Interviewer: What surface does this minibinder cover on its target, a bacterial adenylyl-sulfate kinase?

Designer: A mostly helical patch, where nonpolar side chains lie among arginines and glutamates. The structures are predictions and the binding outcomes are computed from them, so neither is measured.

Interviewer: The target sequence is: MKRASIFWFTGLSGAGKTTIALGVRKALQQVGLSVAIFDGDDIRSRLHRDLGFSPEDIRLNNKLIAELCATEREYYDVILVPIISPFDDSRRAARKLLAPDFYEIHCDARLDVVVSRDTKGLYDRAYSGALDNMIGVSPDTPYEKPLNPDLRIDTSAMPVQGAVDLMRHFVSSKTKLEDNEKV

The starting binder, 94 residues long, is: MREEIEKLRKAFEAGKITDDEFLQTLNKLVVRAIRSGDKDDIRALKDYISEARRKIKEKIAASEDDGDDLNALFALAAFLKFQLSLKMKELEAQ

Structure prediction before any mutation:
Amino acid sequence: MKRASIFWFTGLSGAGKTTIALGVRKALQQVGLSVAIFDGDDIRSRLHRDLGFSPEDIRLNNKLIAELCATEREYYDVILVPIISPFDDSRRAARKLLAPDFYEIHCDARLDVVVSRDTKGLYDRAYSGALDNMIGVSPDTPYEKPLNPDLRIDTSAMPVQGAVDLMRHFVSSKTKLEDNEKV
Amino acid sequence: MREEIEKLRKAFEAGKITDDEFLQTLNKLVVRAIRSGDKDDIRALKDYISEARRKIKEKIAASEDDGDDLNALFALAAFLKFQLSLKMKELEAQ
């Protein structure tokens, strides 16, 4: 049985988390690794359409994804979790559950940059009042920057492929790529 | 619940619904079983999701470029099964 290393992303919506995770998976699959992506936006939009962005809803979603990682990690070499994960207590709870081989990845993008990108239209809806509890915009759902992430990627300051390459190198260094011939 | 699972199985295996339609229908059944707390419905759905996941994995193995759709379906089905397992654990602790 396998035991996946878990790469738990945190960062504002629009910080590049999903793009990085997809690029890393593609690269690792090319060398024969099994990689899962548990994308928080996919889970919310496809399965939890009634789950909002209240602090309680955000914490519940994070808890459920962490527990999913715990049950599914025997099927993969790597699990990538691109989610916002704005609360430090949720990230610490995930680490407590999934350690060892849990790594916190801060996709650090300035708010003004993600607002200007607004690739999903969420910031426009939040500032117009059409969306409540937007993380990093609403005072009830602040983004709590991680103090000691295992990796920080400044996605405001580098091209997408550079961020993918940085993350891929980090993932490779924390997985047993040289040991994938072991069973 | 069994009748609805069988209808879903037939539609999915016959290719009569999209992957997203399959996922949305399955999610609806899962939510209903969780709300009702009916242990037989939960078990039937868990068993079906395990079966469906095996078939999806076979499709992934046979495909060179399904991209993210089949992989996402596989992961999201696992999430649904996990939610059912969590509910069953809660019911058995009562």
């Amino acid at each position: 049985m396998k035991r996946a290393s878990i790469f738990w992303f945190t960062g504002l919506s629009g910080a590049g988390k999903t793009t990085i995770a997809l690029g890393v998976r593609k690269a690792l699959q090319q060398v024969g690794l099994s990689v899962a992506i548990f994308d928080g936006d996919d889970i919310r939009s496809r399965l939890h359409r009634d789950l909002g962005f209240s602090p309680e809803d955000i914490r519940l979603n994070n808890k459920l994804i962490a527990e999913l990682c715990a049950t599914e990690r025997e099927y993969y070499d790597v699990i990538l979790v691109p989610i916002i994960s704005p609360f430090d207590d949720s990230r610490r709870a995930a680490r407590k559950l999934l350690a060892p081989d849990f790594y916190e990845i801060h996709c650090d993008a300035r708010l003004d940059v993600v607002v200007s990108r607004d690739t999903k239209g969420l910031y426009d809806r939040a500032y117009s009042g059409a969306l409540d509890n937007m993380i990093g915009v609403s005072p009830d759902t602040p983004y709590e920057k991680p103090l000691n992430p295992d990796l920080r990627i400044d996605t405001s300051a580098m091209p997408v492929q550079g961020a993918v390459d940085l993350m891929r190198h980090f993932v490779s260094s924390k997985t047993k790529l040289e040991d994938n011939e072991k069973v | 619940m069994r009748e609805e699972i069988e209808k879903l199985r037939k539609a999915f295996e016959a290719g009569k619904i999209t992957d997203d339609e399959f996922l949305q229908t399955l999610n609806k059944l899962v939510v209903r079983a969780i709300r009702s707390g009916d242990k037989d419905d939960i078990r039937a759905l868990k068993d079906y999701i395990s079966e469906a996941r095996r078939k999806i994995k076979e499709k992934i193995a046979a495909s060179e470029d399904d991209g993210d759709d089949l992989n996402a379906l596989f992961a999201l089905a696992a999430f649904l099964k996990f939610q059912l397992s969590l509910k069953m654990k809660e019911l058995e602790a009562q």

How do they meet?

Designer: The binder's helix 4 lays Leu76, Phe79, Leu80 and Phe82 across a surface that includes target Ile43, Leu47, Leu64 and Leu68. Helix 2 covers target Arg46 and Leu47. Binder Asp20, Arg53 and Asp68 form salt bridges with target Arg46, Glu72 and Arg25, respectively.

Interviewer: What does F79K do in the binder's helix 4?

Designer: Predicted binding is far weaker. Phe79 rests against target Ile43, Leu47, His48, Leu64 and Leu68, whereas the lysine mutant cannot be placed reliably on the target. Burying a charge among those largely nonpolar side chains is probably costly. Phenylalanine stays.

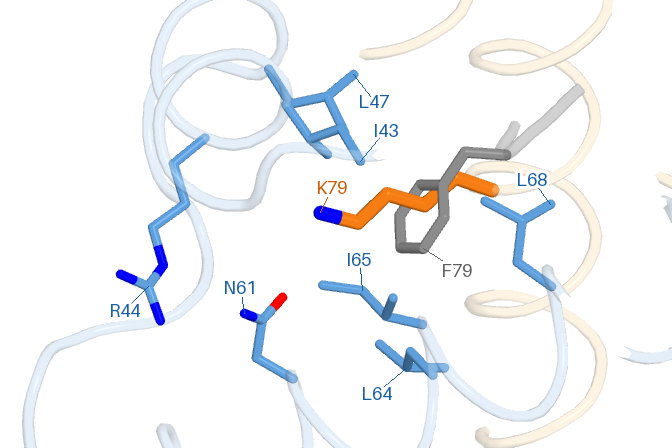
F79K near target Ile43, Leu47, Leu64 and Leu68, with the old side chain gray, the new one orange and target residues blue. The close-ups each come from a single predicted structure, whose polar contacts are dashed; the description keeps to bonds found in a majority of the models.

Interviewer: And F79H at the same position?

Designer: Computed binding goes down sharply. Again there is no dependable model of the complex to compare with the phenylalanine's contacts. Histidine keeps a ring, but it is smaller and more polar, and may fill this greasy pocket poorly. The change is dropped.

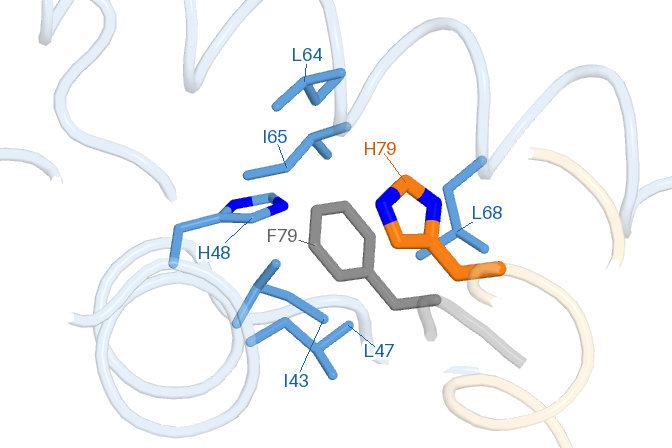
F79H among target Ile43, Leu47, His48 and Leu68.

Interviewer: What about Q24E, in helix 2?

Designer: Predicted binding is essentially unchanged. Gln24 hydrogen-bonds to the backbone of target Arg46, while glutamate finds no lasting partner. That bond seems to matter little in this setting, and the starting sequence remains the best design so far.

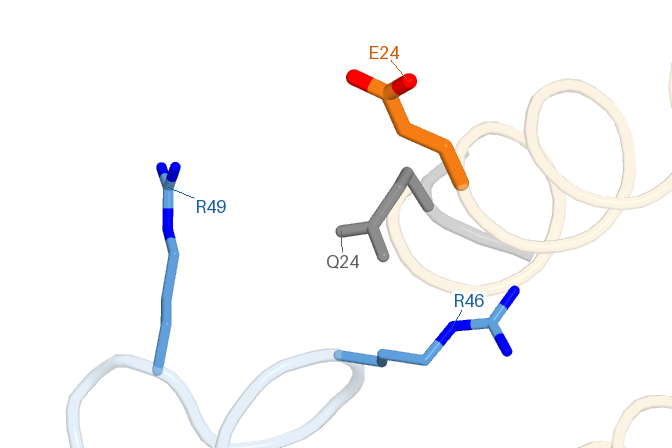
Q24E beside target Arg46 and Arg49.

Interviewer: How does F79Y fare?

Designer: Predicted binding is far stronger. Tyrosine keeps the ring's contacts with target Ile43, Leu47, His48 and Leu68, gives up Leu64, and adds a hydrogen bond to His48. Elsewhere, binder Asn71 now meets target Arg25, and binder Leu76 reaches target Asp42. The pocket appears to suit a large, uncharged aromatic ring, with a partner available for a hydroxyl at its tip. This mutant becomes the best design so far.

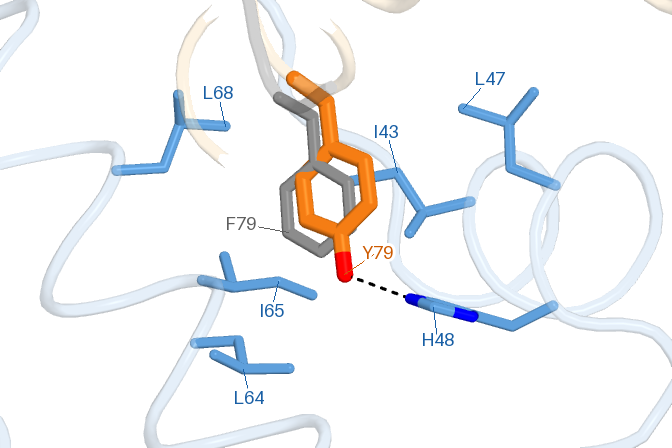
F79Y with target Ile43, Leu47, His48, Leu64 and Leu68.

Interviewer: With Tyr79 in place, what comes of L76F, a turn earlier in helix 4?

Designer: Computed binding goes down a long way. Leucine and phenylalanine both lie against target Asp42, Ile43, Arg46 and Leu47, so the contacts don't explain the drop. The bulkier, rigid ring may fit that space less comfortably. Leucine is retained.

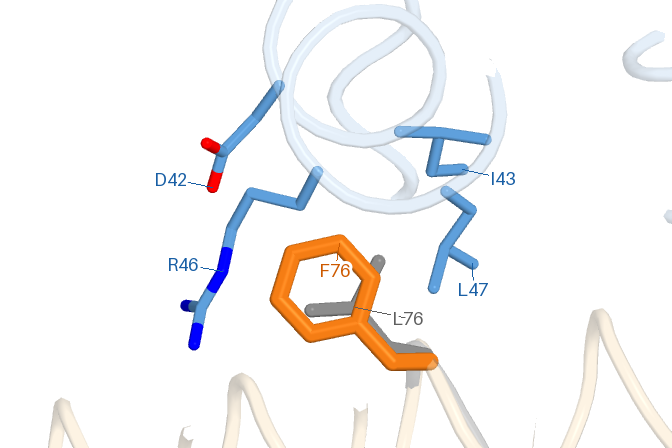
L76F against target Asp42, Ile43, Arg46 and Leu47.

Interviewer: And F82Y, further along that helix?

Designer: The mutant has much weaker predicted binding. Phe82 sits against target Leu64, Glu67 and Leu68, but with tyrosine the binder's placement becomes uncertain. A hydroxyl that sheds water without finding a partner is costly, which could be the trouble here. Phe82 stays.

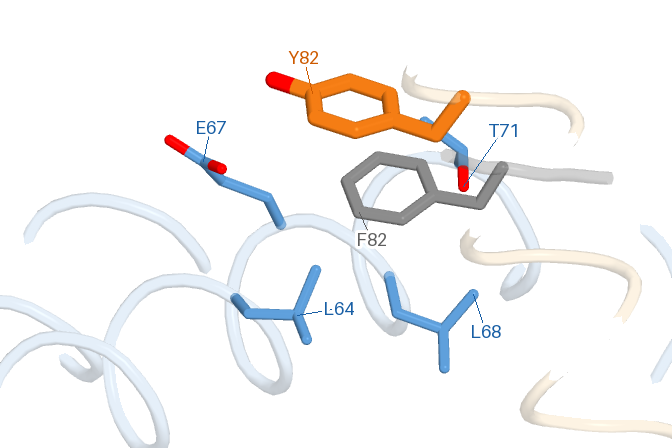
F82Y near target Leu64, Glu67, Leu68 and Thr71.

Interviewer: What happens with G67E, also in helix 4?

Designer: Computed binding goes up. Neither glycine nor glutamate makes a persistent contact with the target, so any reason is indirect. Glutamate favors a helix more than flexible glycine does, and might steady the stretch carrying binder Asp68. G67E is carried forward with F79Y.

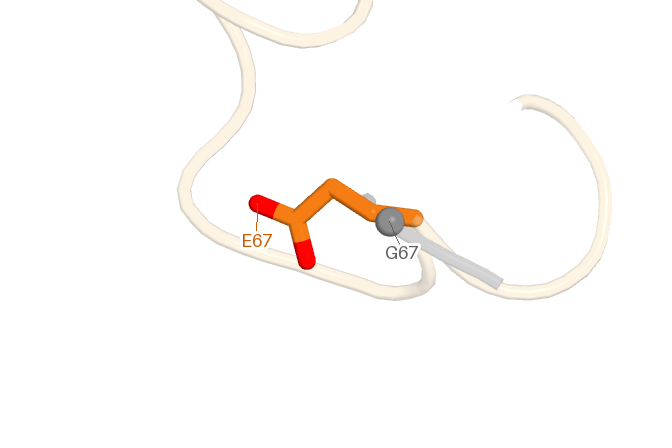
G67E, with no target residue close enough to draw.

Interviewer: What does N71K do, one turn along?

Designer: It makes predicted binding far weaker. Asn71 leans on target Arg25. Lysine keeps that contact and hydrogen-bonds to target Gln29, but brings its positive charge close to the arginine's. Repulsion probably outweighs the new bond, and asparagine is kept.

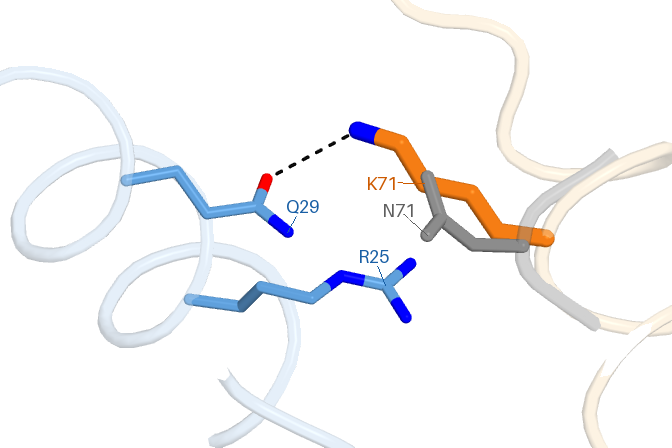
N71K beside target Arg25 and Gln29.

Interviewer: How does Q24E fare now that the binder carries F79Y and G67E?

Designer: This time predicted binding is weaker. The glutamine's hydrogen bond to the backbone of target Arg46 gives way to a salt bridge with target Arg49, apparently a poor trade. Glutamate cannot donate a hydrogen bond as an amide can. Gln24 stays, and the earlier neutral result shows that a change's effect can depend on the surrounding design.

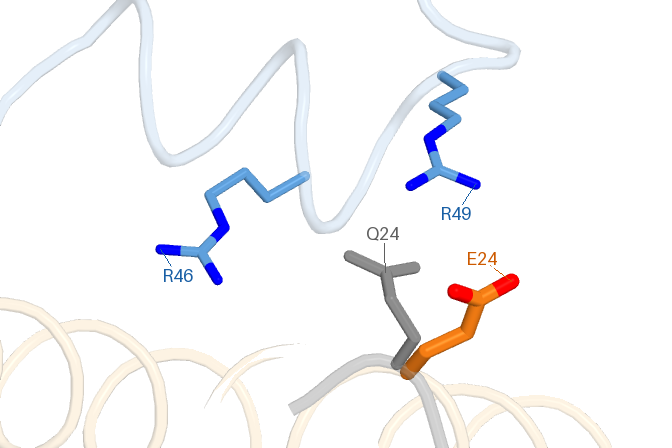
Q24E with target Arg46 and Arg49.

Interviewer: What about L80M, in helix 4?

Designer: Computed binding holds about level. Leucine and methionine each touch target Leu47, suggesting that either nonpolar side chain can cover it. With no clear gain, the best design so far keeps leucine.

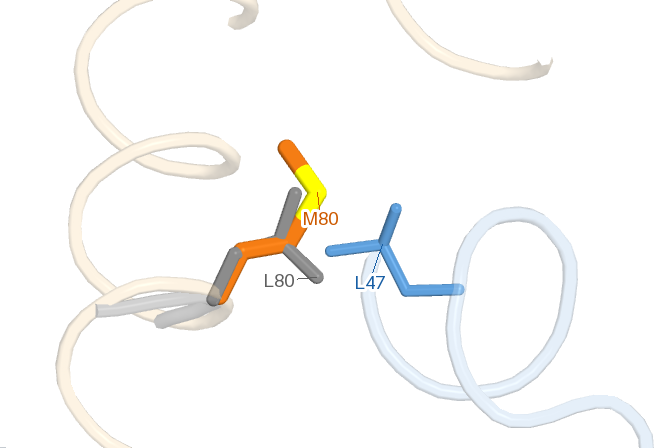
L80M next to target Leu47.

Interviewer: And K46M, in the binder's helix 3?

Designer: Computed binding goes down. Neither the lysine nor the methionine engages the target consistently, so the contacts offer no explanation. Losing the charge might affect the binder's own fold. Lys46 is kept.

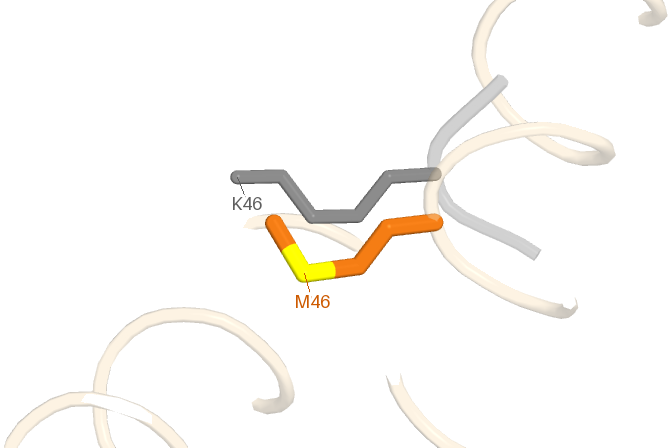
K46M in the binder, with no target residue near enough to show.

Interviewer: What does L76F do with Glu67 present in the binder?

Designer: Predicted binding is again far weaker. The ring meets target Asp42, Ile43, Arg46 and Leu47, just as leucine does. Having the same neighbors need not mean fitting them equally well, and leucine remains.

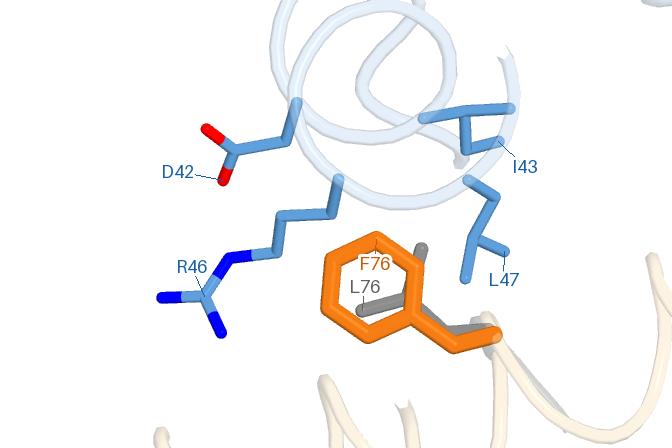
L76F among target Asp42, Ile43, Arg46 and Leu47.

Interviewer: How does F82V turn out?

Designer: Weaker predicted binding follows. Valine still touches target Glu67 and Leu68 but loses Leu64. Binder Tyr79 and Gln83 now contact that leucine, and Tyr79 hydrogen-bonds to target Asn61, without making up the difference. Taken with F82Y, this suggests that the position needs both reach and a nonpolar tip. Phenylalanine has both and stays.

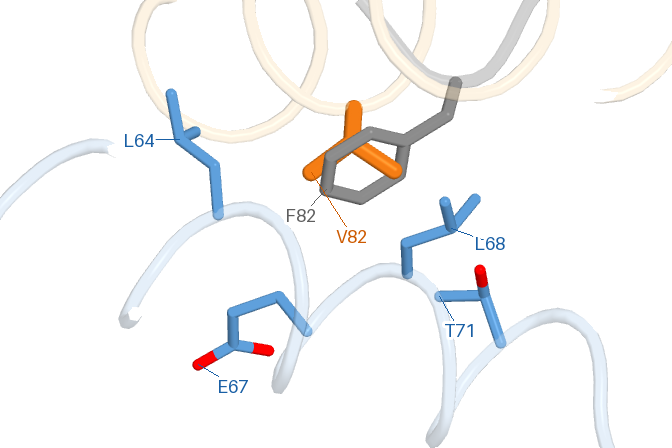
F82V beside target Leu64, Glu67, Leu68 and Thr71.

Interviewer: What is the effect of D68E, in helix 4?

Designer: Computed binding goes down steeply. Asp68 touches target Leu22 and forms a salt bridge with target Arg25. Glutamate keeps the Leu22 contact but loses the bridge, while binder Ala78 gains a contact with target Glu72. The charge is the same, so the extra methylene probably puts it out of position. Aspartate is retained.

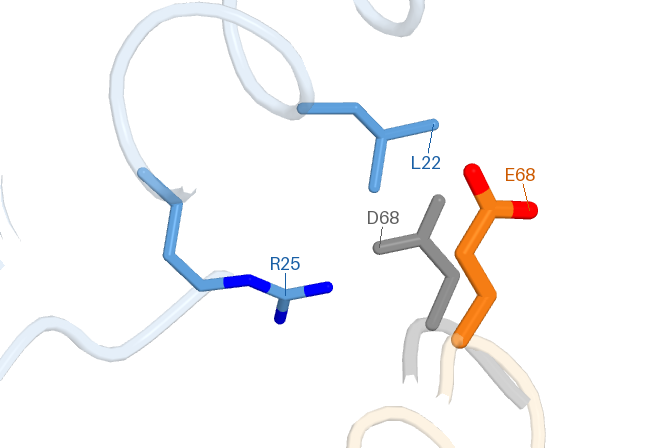
D68E near target Leu22 and Arg25.

Interviewer: And A72Q, in the same helix?

Designer: Predicted binding is much weaker. Alanine only grazes target Asp42, whereas glutamine hydrogen-bonds to target Arg25 and the backbone of Ile37. Binder Ala78 picks up target Glu72, but binder Leu23, Asn71 and Leu76 lose their contacts with target Arg46, Arg25 and Asp42, respectively. Making room for the longer side chain seems to shift the interface. Alanine stays.

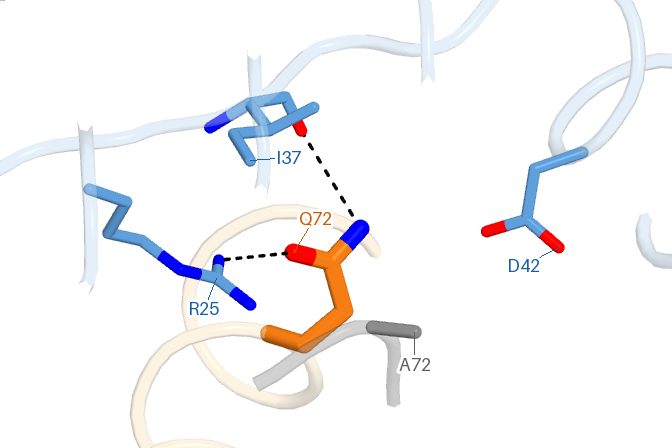
A72Q with target Arg25, Ile37 and Asp42.

Interviewer: What does F74H do, nearby in helix 4?

Designer: It gives stronger predicted binding. Both rings merely brush target Tyr76, so the contacts leave the gain unexplained. A more polar ring may suit a position at the margin of the interface. F74H joins the best design so far.

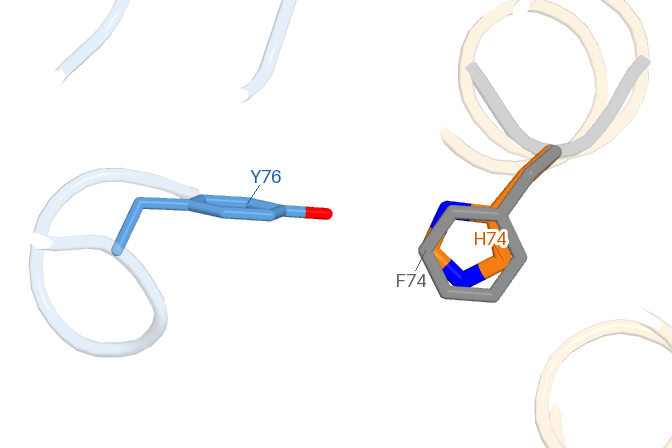
F74H beside target Tyr76.

Interviewer: And L76F, with His74 in the binder?

Designer: Computed binding goes down sharply once more. Phenylalanine keeps the leucine's contacts with target Asp42, Ile43 and Arg46 but loses Leu47. Binder Leu23 also parts from target Arg46, and binder Arg53 loses its hydrogen bond to target Tyr76. This fits the idea of a ring too bulky for the site, and leucine is kept.

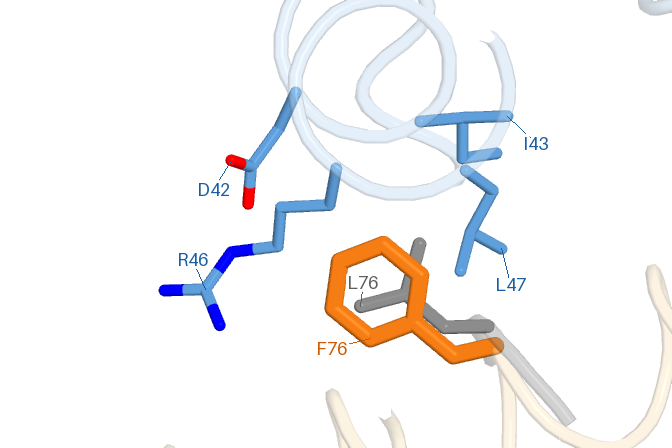
L76F near target Asp42, Ile43, Arg46 and Leu47.

Interviewer: Which design is the best overall?

Designer: The one carrying G67E, F74H and F79Y. Its predicted binding is far stronger than the starting binder's, and its interface is modelled with confidence, though whether it really binds is unknown.

Its sequence is: MREEIEKLRKAFEAGKITDDEFLQTLNKLVVRAIRSGDKDDIRALKDYISEARRKIKEKIAASEDDEDDLNALHALAAYLKFQLSLKMKELEAQ

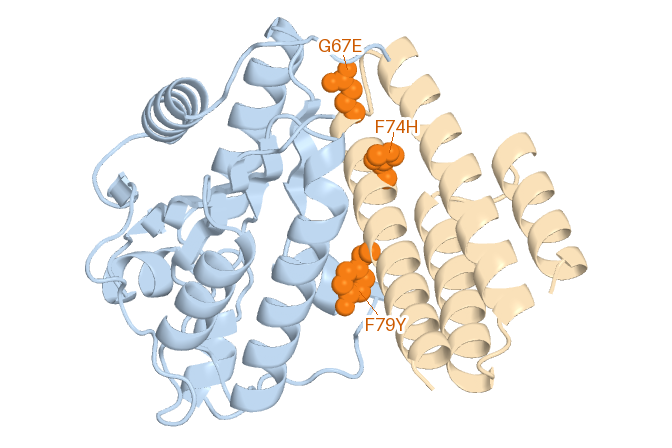
The whole final complex, with the target pale blue, the binder pale orange and the side chains from G67E, F74H and F79Y as orange spheres.

Interviewer: So what does this target want from a binder?

Designer: The predictions favor a closely fitted, largely nonpolar face on helix 4. Binder position 79 does best with tyrosine, its ring against target Ile43, Leu47 and Leu68 and its hydroxyl able to bond to His48. Position 76 prefers leucine to phenylalanine, position 82 prefers phenylalanine to tyrosine or valine, and position 80 accepts leucine or methionine. Binder Ala75 lies against target Phe38.

Around that core, the models favor well-placed polar groups: the short Asp68 and neutral Asn71 beside target Arg25, and Gln24 at the backbone of target Arg46. Binder Asp20 and Arg53 form salt bridges with target Arg46 and Glu72, and binder Leu23 and Asn27 cover target Leu47, although no mutant tests those positions. Binder Glu67, His74 and Lys46 are favored too, despite little or no target contact.

The predictions argue against lysine or histidine at binder position 79, a positive charge next to target Arg25, and extra bulk at binder positions 68, 72 and 76. They favor a new hydrogen bond where the surrounding fit and charge balance survive it.